Antibody variants against toxin ParE

The target is toxin ParE from the PVC group: MSPQLSAEVRLTQRALADLREILDYSTQEWGERTAQGYLDDLEAGLVRIAVQPESLATFPGLADHMRFYRVNKHLLICDVEPTSVVVLTVIHASRDIPNRLAELAPLLARKVESLHRNLRGRE

The starting antibody Fv, with its heavy (H:) and light (L:) chains each numbered sequentially: VH: QVQLVQSGAEVKKPGASVKVSCKGSGYTFIRNDMHWVRQAPGQRLEWIGEIFIGDNMTRYNQKFKGRVTLTVDISASTAYMELSSLRSEDTAVYYCARVPHYQTNMDIWGQGTLVTVSS VL: DVVMTQSPLSLPVTPGEPASISCRSSQSDDQKAGVVTLNWYLQKPGQSPQLLIFGASKRASGVPDRFSGSGSGTDFTLKISRVEAEDVGVYYCMQDGLLTNTFGQGTKVEIK

Co-folded model of the target and the binder:
């Protein structure tokens, strides 16, 4: 449990891989300056998520504890609990968002349940 | 140099369709996406839709959904906007505008195509 | 249904003076937790629109530093520190709202 006013934010292995792909692509296509600017936006997004995770946007058809945060053309898909937030994956808006989230939901639900057990087992 | 060149002005009758082309040059076409925006005489800019070129996915302003179709010919580096069942209020200048795939800003605009719908 | 409201709609200015344009987004589900991506465009007389500001505060390439953007949440501002004759035209804010995009009404800046 965090003693601070903000929630603890963690990223899954999938979310980290997504971010790496985004940054590599941005560097390749638009150069390091543009990629650094995008990374700064992502980091500011993570800070924003930590500060007020319960106010993040909901999406029709997703579980109540799941939220998203938008950075430019990407969505950070979040599992939100009272004291913690897990960024599960990062999806580009060009994807069919409802169908993509539906495809991922079984996999993400299993990862979320495992993470919740770990977090709840802590003091 | 990066530019978008649109097809020429069109005069149409009500009920017809129009297809405006937008050819991109000087950049990697499939790494960027395309917005379409129109402006009726004396009116504000109005967003029509966006095509994600590499994914061939589209987003439409609901006002136009059912009448507008956005497509691309990747080999020709050309995007198209087709608007059907034309009405007099569709008289406007139609713009294409490029957006980098990860960004929201329309950084390069075409010169505009005047479409006039009159009986 | 997002509505973007600009103020003022007409802005006569004297060259060398500052100018300020506001843009307010209506309350909607897109704004509860998500950041409204707000861009500013200028359409000079007889020309296509051009990008001025993106991400609420970042200047586009080639845009003079007399232009600045600020704001967050639902309220955004474009400022011109010293208006020049070449700055006349219609200024539009635009929100990129995930599934839809919405322009403001436009603010016509002209020399008085």
């Amino acid at each position: 449990m965090s003693p601070q006013l903000s929630a603890e934010v963690r990223l899954t292995q999938r979310a980290l891989a997504d971010l790496r792909e985004i940054l590599d692509y941005s560097t390749q296509e638009w150069g390091e300056r543009t990629a650094q600017g995008y990374l700064d936006d992502l980091e500011a997004g993570l800070v924003r998520i930590a500060v007020q995770p319960e106010s993040l946007a909901t999406f029709p058809g997703l579980a109540d504890h799941m939220r998203f945060y938008r950075v430019n053309k990407h969505l950070l898909i979040c599992d939100v609990e009272p004291t913690s937030v897990v960024v599960l994956t990062v999806i580009h808006a060009s994807r069919d968002i409802p169908n993509r989230l539906a495809e991922l939901a079984p996999l993400l639900a299993r990862k979320v349940e495992s993470l919740h057990r770990n977090l709840r087992g802590r003091e | 140099q990066v530019q978008l060149v649109q097809s020429g002005a069109e005069v149409k009758k009500p009920g017809a369709s129009v297809k405006v082309s937008c050819k991109g040059s000087g950049y990697t076409f499939i790494r960027n996406d395309m917005h379409w925006v129109r402006q009726a005489p004396g009116q504000r800019l109005e967003w029509i839709g966006e095509i994600f070129i590499g994914d061939n996915m589209t987003r439409y302003n609901q006002k136009f959904k059912g009448r507008v179709t956005l497509t691309v010919d990747i080999s020709a580096s050309t995007a198209y906007m087709e608007l059907s069942s034309l009405r007099s209020e569709d008289t406007a200048v139609y713009y294409c505008a490029r957006v980098p795939h990860y960004q929201t800003n329309m950084d390069i605009w075409g010169q505009g195509t005047l479409v006039t719908v009159s009986s | 249904d997002v509505v973007m409201t600009q103020s003022p709609l007409s802005l006569p200015v004297t060259p060398g003076e500052p100018a300020s344009i506001s843009c307010r987004s209506s309350q909607s589900d897109d704004q509860k937790a998500g950041v409204v991506t707000l861009n500013w465009y200028l359409q000079k007389p007889g020309q296509s629109p051009q990008l001025l500001i993106f991400g609420a505060s970042k200047r586009a390439s080639g845009v003079p530093d007399r232009f600045s953007g600020s704001g967050s949440g639902t309220d955004f501002t474009l400022k011109i520190s010293r208006v020049e004759a070449e700055d006349v035209g219609v200024y539009y804010c635009m929100q990129d709202g995930l599934l839809t995009n919405t322009f403001g009404q436009g603010t016509k800046v002209e020399i008085k």

All structures and binding outcomes described here are computed, and none has been measured.

1. Would you expect H:Y102F with L:D29E to help this binder engage the target? No, predicted engagement seems unaffected. H:Phe102 sits against the same target residues as the tyrosine: Ile22, Tyr25, Ser26, Trp30, Tyr38, His74 and His92. This suggests that the ring matters more than its hydroxyl. Neither acid at L:29 keeps a hold on the target. The starting design remains the current lead.

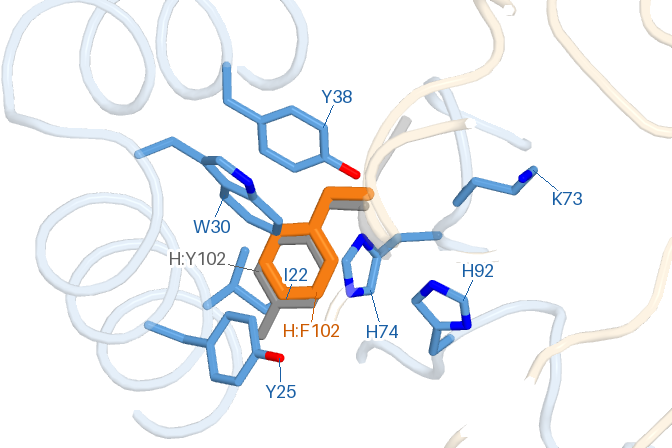
H:Y102F, with the old side chain in gray, the new one in orange, and target residues including Tyr25, Trp30 and His74 in blue. Only one of the repeated predictions is pictured each time, with dashes for its possible hydrogen bonds; the discussion ignores those that don't recur across predictions.

2. Are H:E50K and H:F52P together likely to hurt the interaction? Yes, they likely hurt it badly, and no reliable complex emerges. In the current lead, H:Glu50 forms a salt bridge with target Lys73, while H:Phe52 rests against Lys73, His92 and Ser94. Facing one lysine with another could be responsible, as could losing the aromatic ring.

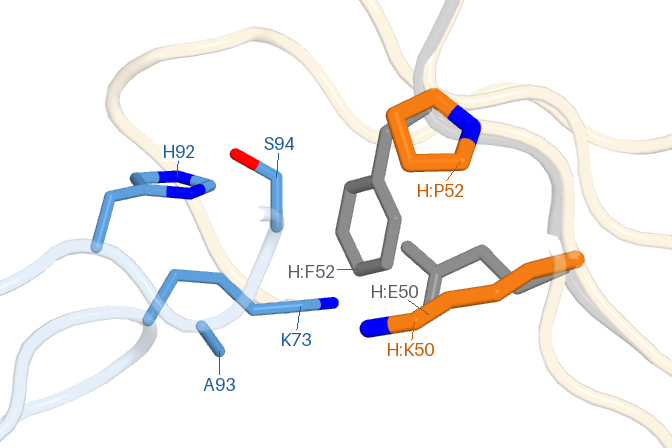
H:E50K and H:F52P with target Lys73, His92, Ala93 and Ser94.

3. After H:R59L, how well does this binder bind? Probably less well than before. H:Arg59 hydrogen-bonds to the target backbone at Ala93 and Arg95. Leucine has no side-chain donor and makes no lasting contact, which may explain the decline. L:Leu98 also shifts from target Phe68 and Leu75 to Arg70.

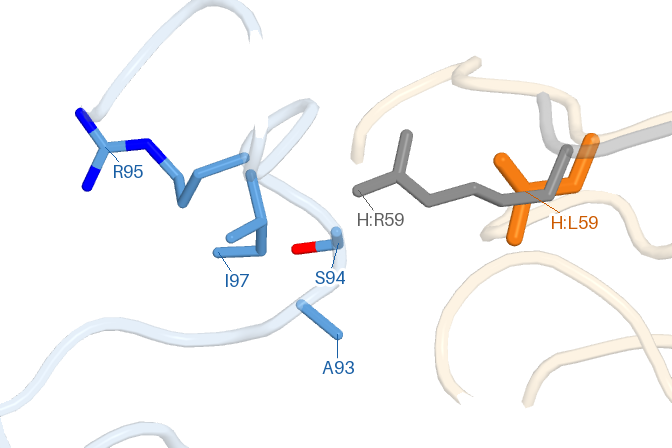
H:R59L with target Ala93, Ser94, Arg95 and Ile97.

4. Would you expect H:H101L to help engagement? No, it is predicted to hinder it severely. H:His101 lies against target His92 and hydrogen-bonds to it through its own backbone. The leucine variant cannot be placed with confidence. Since leucine keeps the same backbone groups, the flat, polar ring is plausibly what this site needs.

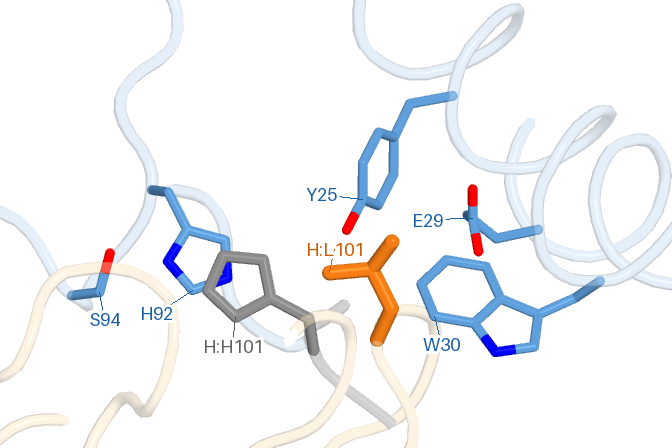
H:H101L with target Tyr25, Trp30 and His92.

5. Could you tell me whether L:T37A with L:D96W is likely to hurt the interaction? Yes, the expected damage is large, and the binding geometry becomes uncertain. L:Thr37 has no stable contact to lose, but L:Asp96 forms salt bridges with target Arg70 and Lys73, plus a backbone hydrogen bond to Arg70. A bulky, neutral ring seems poorly suited to this basic patch, although neither mutation is tested alone.

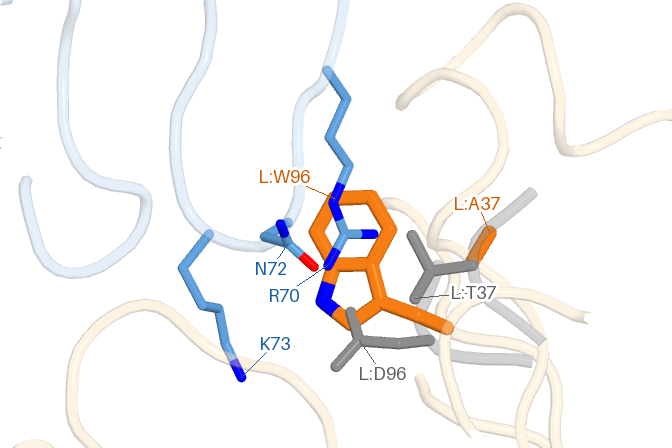
L:T37A and L:D96W with target Arg70, Asn72 and Lys73.

6. How well does the antibody bind after H:R31G? Probably far less well. H:Arg31 lies along target Tyr25 and Glu29 and pairs with the glutamate's charge. Glycine can supply neither the packing nor the charge and may loosen the loop, which could explain why this variant has no convincing placement.

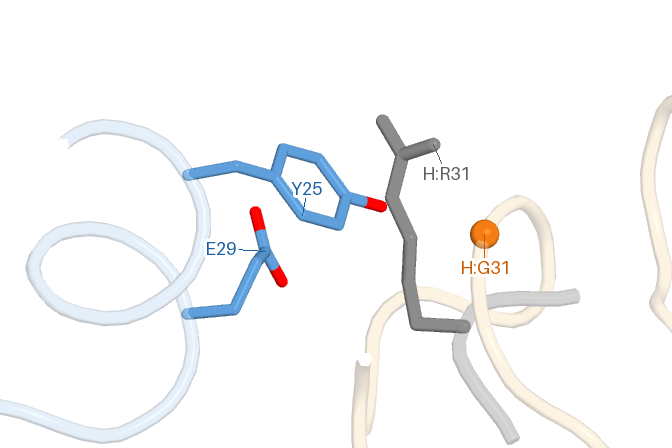
H:R31G with target Tyr25 and Glu29.

7. Would you expect L:T37I to help this binder engage the target? Yes, it is predicted to help. Threonine has no consistent target partner, whereas L:Ile37 packs against target Arg70 and Asn72. Isoleucine keeps the branched shape and reaches farther, apparently enough to meet the carbon portions of those polar side chains. This variant becomes the current lead.

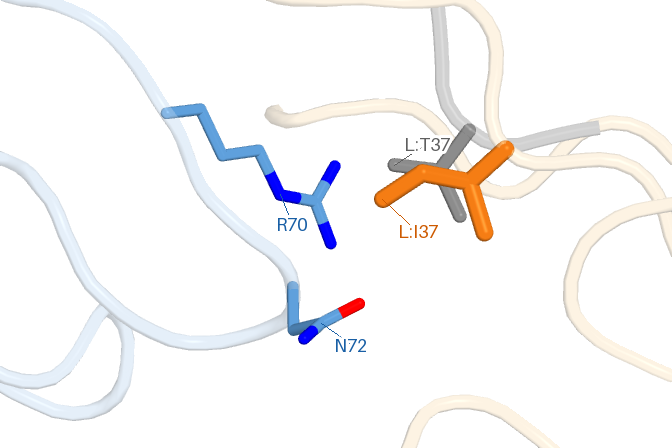
L:T37I with target Arg70 and Asn72.

8. Is L:V35I likely to hurt the interaction? No, it probably stays the same. L:Val35 only grazes target Tyr69 and Arg70, while isoleucine meets Ala57 and makes a backbone hydrogen bond to Arg70. The heavy chain also gains contacts, but L:Lys32 loses its backbone bond to target Ala57, and L:Ala33 lets go of Phe68 and Arg70. Gains and losses seem to cancel, and the mutation is not kept.

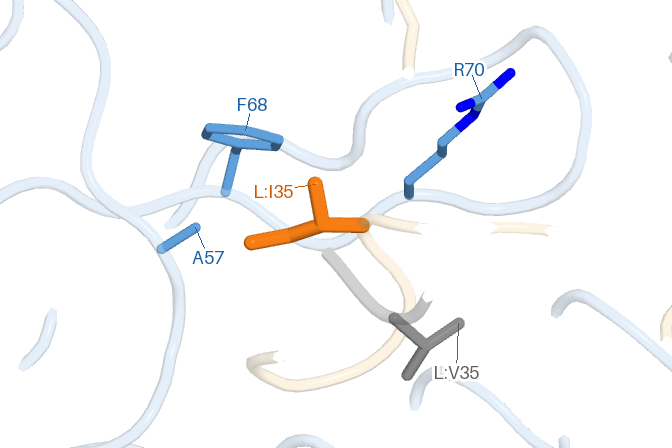
L:V35I with target Ala57, Phe68 and Arg70.

9. After H:D55L, how well does this binder bind? Probably much less well, with no dependable bound arrangement. H:Asp55 touches target Ser94 and hydrogen-bonds to it. Leucine has a similar shape but no side-chain acceptor, so polarity appears to be what counts here.

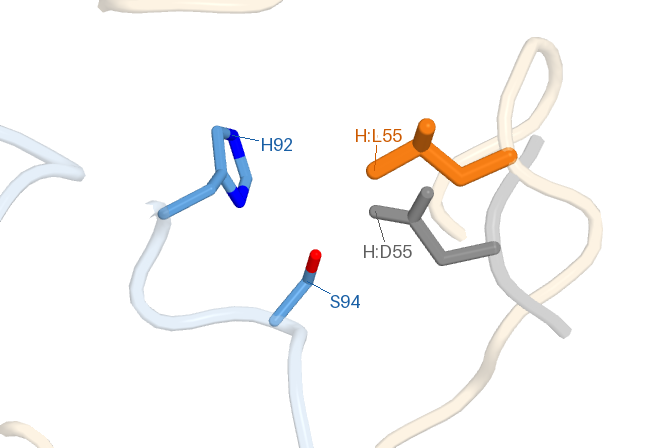
H:D55L with target His92 and Ser94.

10. Would you expect H:F52W with H:Y102P to help engagement? No, predicted engagement falls sharply, and the new contacts cannot be trusted. In the current lead, H:Tyr102 nestles among target Ile22, Tyr25, Trp30, His74 and His92, while H:Phe52 covers His92 and Ser94. Proline removes a well-surrounded ring and constrains the backbone, and tryptophan may crowd its own site. Either could contribute.

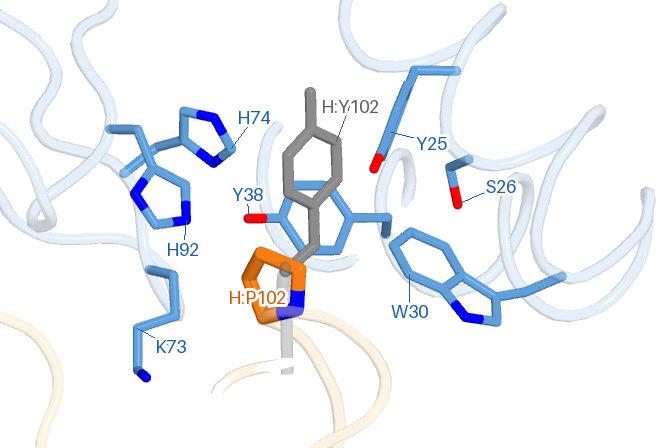
H:Y102P with target Tyr25, Trp30, His74 and His92.

11. Are H:V99S and H:N105E likely to hurt the interaction? No, they are actually expected to help. Unlike valine, H:Ser99 hydrogen-bonds to target Lys73, while H:105 has no regular contact before or after. H:Asp33 gains a salt bridge to Lys73, and the similarly charged H:Arg59 is no longer close to that lysine. H:Arg31 and H:Asn32 add hydrogen bonds to target Tyr25 and Trp30, respectively, though H:Thr104 leaves Lys73 and L:Lys32 loses its backbone bond to Ala57. Better surroundings for Lys73 are a plausible reason, but the credit belongs to the pair. Both mutations join the current lead.

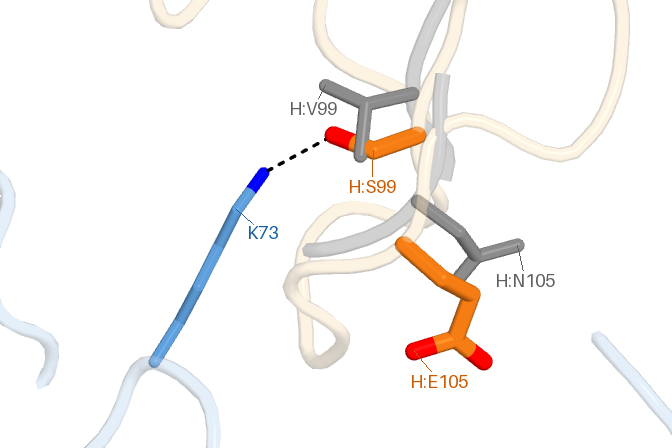
H:V99S and H:N105E with target Lys73.

12. After H:F52P and L:D96N, how well does the antibody bind? Probably far less well, and its position on the target is unresolved. Proline removes the H:Phe52 ring that lies against target Lys73, His92 and Ser94. Asparagine keeps the shape of L:Asp96 but lacks the charge for its salt bridge to Arg70. The two effects cannot be separated here.

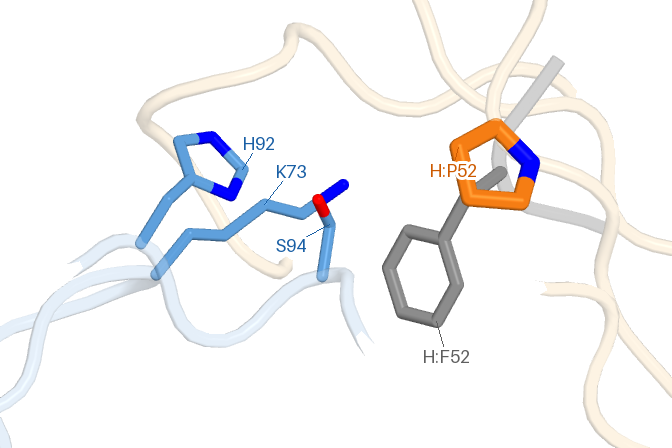
H:F52P with target Lys73, His92 and Ser94.

13. Would you expect H:P100Y with H:Q103P to help engagement? No, they are predicted to hinder it greatly, leaving no credible complex. H:Pro100 contacts target Trp30, H:Gln103 contacts Thr34 and Asn72, and both hydrogen-bond to Lys73 through their backbones. Removing one proline and introducing another may reshape this loop, or tyrosine may simply be too bulky.

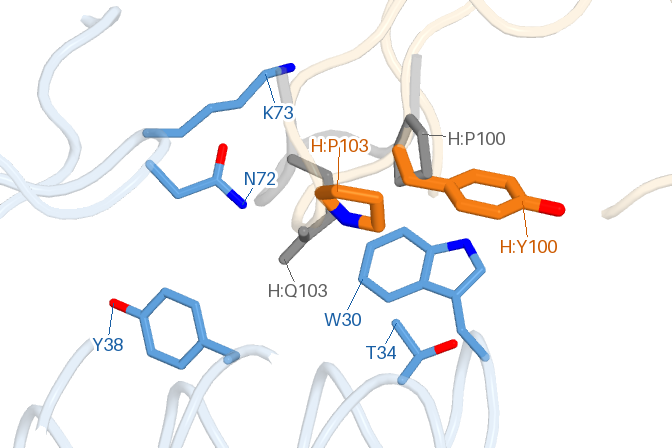
H:P100Y and H:Q103P with target Trp30, Thr34, Asn72 and Lys73.

14. Could you tell me whether L:S61F is likely to hurt the interaction? No, it probably stays about the same. L:Ser61 merely brushes target Arg33, and phenylalanine finds no lasting partner, as suits a peripheral position. L:Gly34 and L:Val35 lose backbone bonds to target Arg70, and L:Val35 leaves Phe68, at no evident cost. The current lead is unchanged.

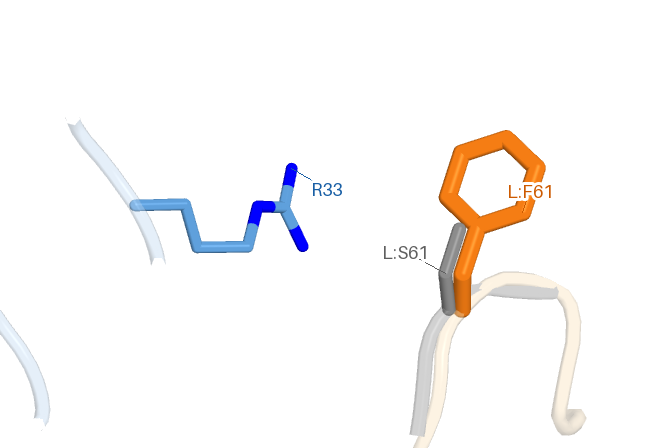
L:S61F with target Arg33.

15. After H:M57Y and L:K32L, how well does this binder bind? Probably less well. Where methionine only skims target Ser94, H:Tyr57 packs against Ser94, Arg95 and Asp96 and hydrogen-bonds to the backbone of the last. Meanwhile, the packing of L:Lys32 on target Ala57 gives way to glancing leucine contacts. L:Gly34 and L:Val35 lose their bonds to Arg70 as L:Gly97 gains one. The same bonds disappear harmlessly in variant 14, so the contacts do not clearly explain the decline.

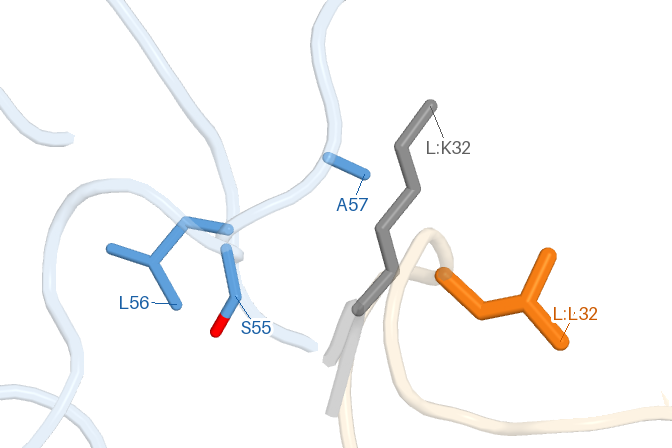
L:K32L with target Ser55, Leu56 and Ala57.

16. Would you expect H:T104S with L:L98I to help engagement? No, the predicted loss is large. H:Thr104 packs against target Asn72, which serine hardly reaches. L:Leu98 fits against target Phe68, Arg70 and Leu75, but isoleucine retains only Phe68. L:Val35 also leaves Phe68, while L:Gly97 gains a backbone bond to Arg70. Together, a missing methyl group and a shifted branch seem enough to spoil the fit.

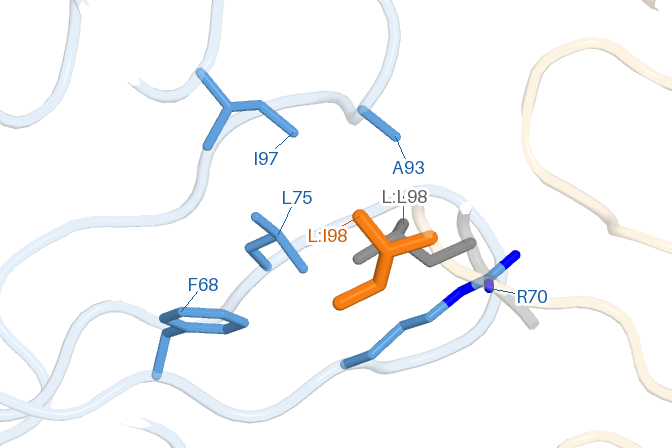
L:L98I with target Phe68, Arg70 and Leu75.

17. Is H:P100K likely to hurt the interaction? No, it is actually predicted to help. H:Lys100 preserves proline's contact with target Trp30 and its backbone bond to Lys73, and adds packing against Thr34. No salt bridge appears, so the benefit may come from the reach of its slender carbon chain. Proline is evidently dispensable, which points to tyrosine or H:Q103P as the trouble in variant 13. This variant becomes the current lead.

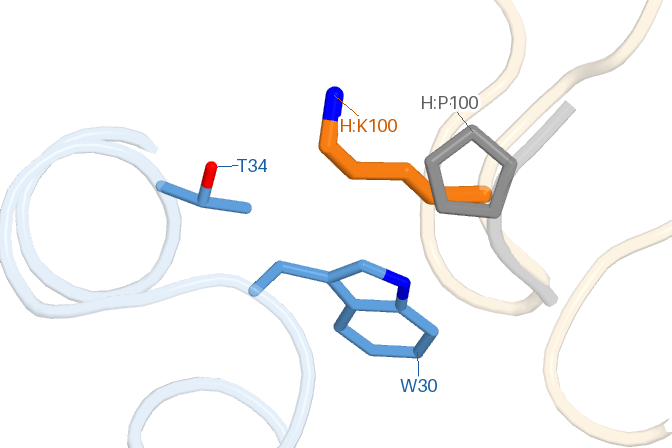
H:P100K with target Trp30 and Thr34.

The best design overall carries L:T37I, H:V99S, H:N105E and H:P100K. Its interface is modelled with confidence, and it is predicted to bind far better than the starting design. Its sequence is: VH: QVQLVQSGAEVKKPGASVKVSCKGSGYTFIRNDMHWVRQAPGQRLEWIGEIFIGDNMTRYNQKFKGRVTLTVDISASTAYMELSSLRSEDTAVYYCARSKHYQTEMDIWGQGTLVTVSS VL: DVVMTQSPLSLPVTPGEPASISCRSSQSDDQKAGVVILNWYLQKPGQSPQLLIFGASKRASGVPDRFSGSGSGTDFTLKISRVEAEDVGVYYCMQDGLLTNTFGQGTKVEIK

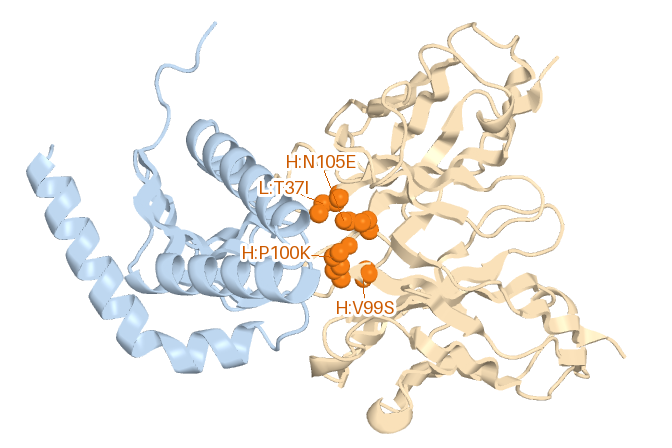
The whole final complex, with the target in pale blue, the binder in pale orange and side chains that differ from the start as orange spheres.

The predictions favor a binder that meets the target's Lys73 and Arg70 with acids and hydrogen-bond partners. H:Asp33, H:Glu50, H:Ser99 and the backbone of the third heavy-chain loop surround Lys73, while L:Asp96 pairs with Arg70. Nearby, they favor closely fitted side chains: L:Ile37 against Arg70 and Asn72, L:Leu98 against Phe68 and Arg70, and H:Thr104 against Asn72.

Around target Tyr25, Trp30 and His92, they favor an aromatic ring at H:102, either tyrosine or phenylalanine, along with histidine at H:101, arginine at H:31 and the long side chain of lysine at H:100. Near target Ser94, the preferred arrangement keeps the ring of H:Phe52 and the polar H:Asp55. Arginine also fares better than leucine at H:59, although its early hydrogen bonds are absent from the final model.

The predictions argue against replacing polar contacts with leucine or stripping the side chain from H:31. With less certainty, because the mutations come in pairs, they also disfavor removing the acids that face the basic patch, putting proline at H:52, H:102 or H:103, and trimming or rebranching side chains that already fit.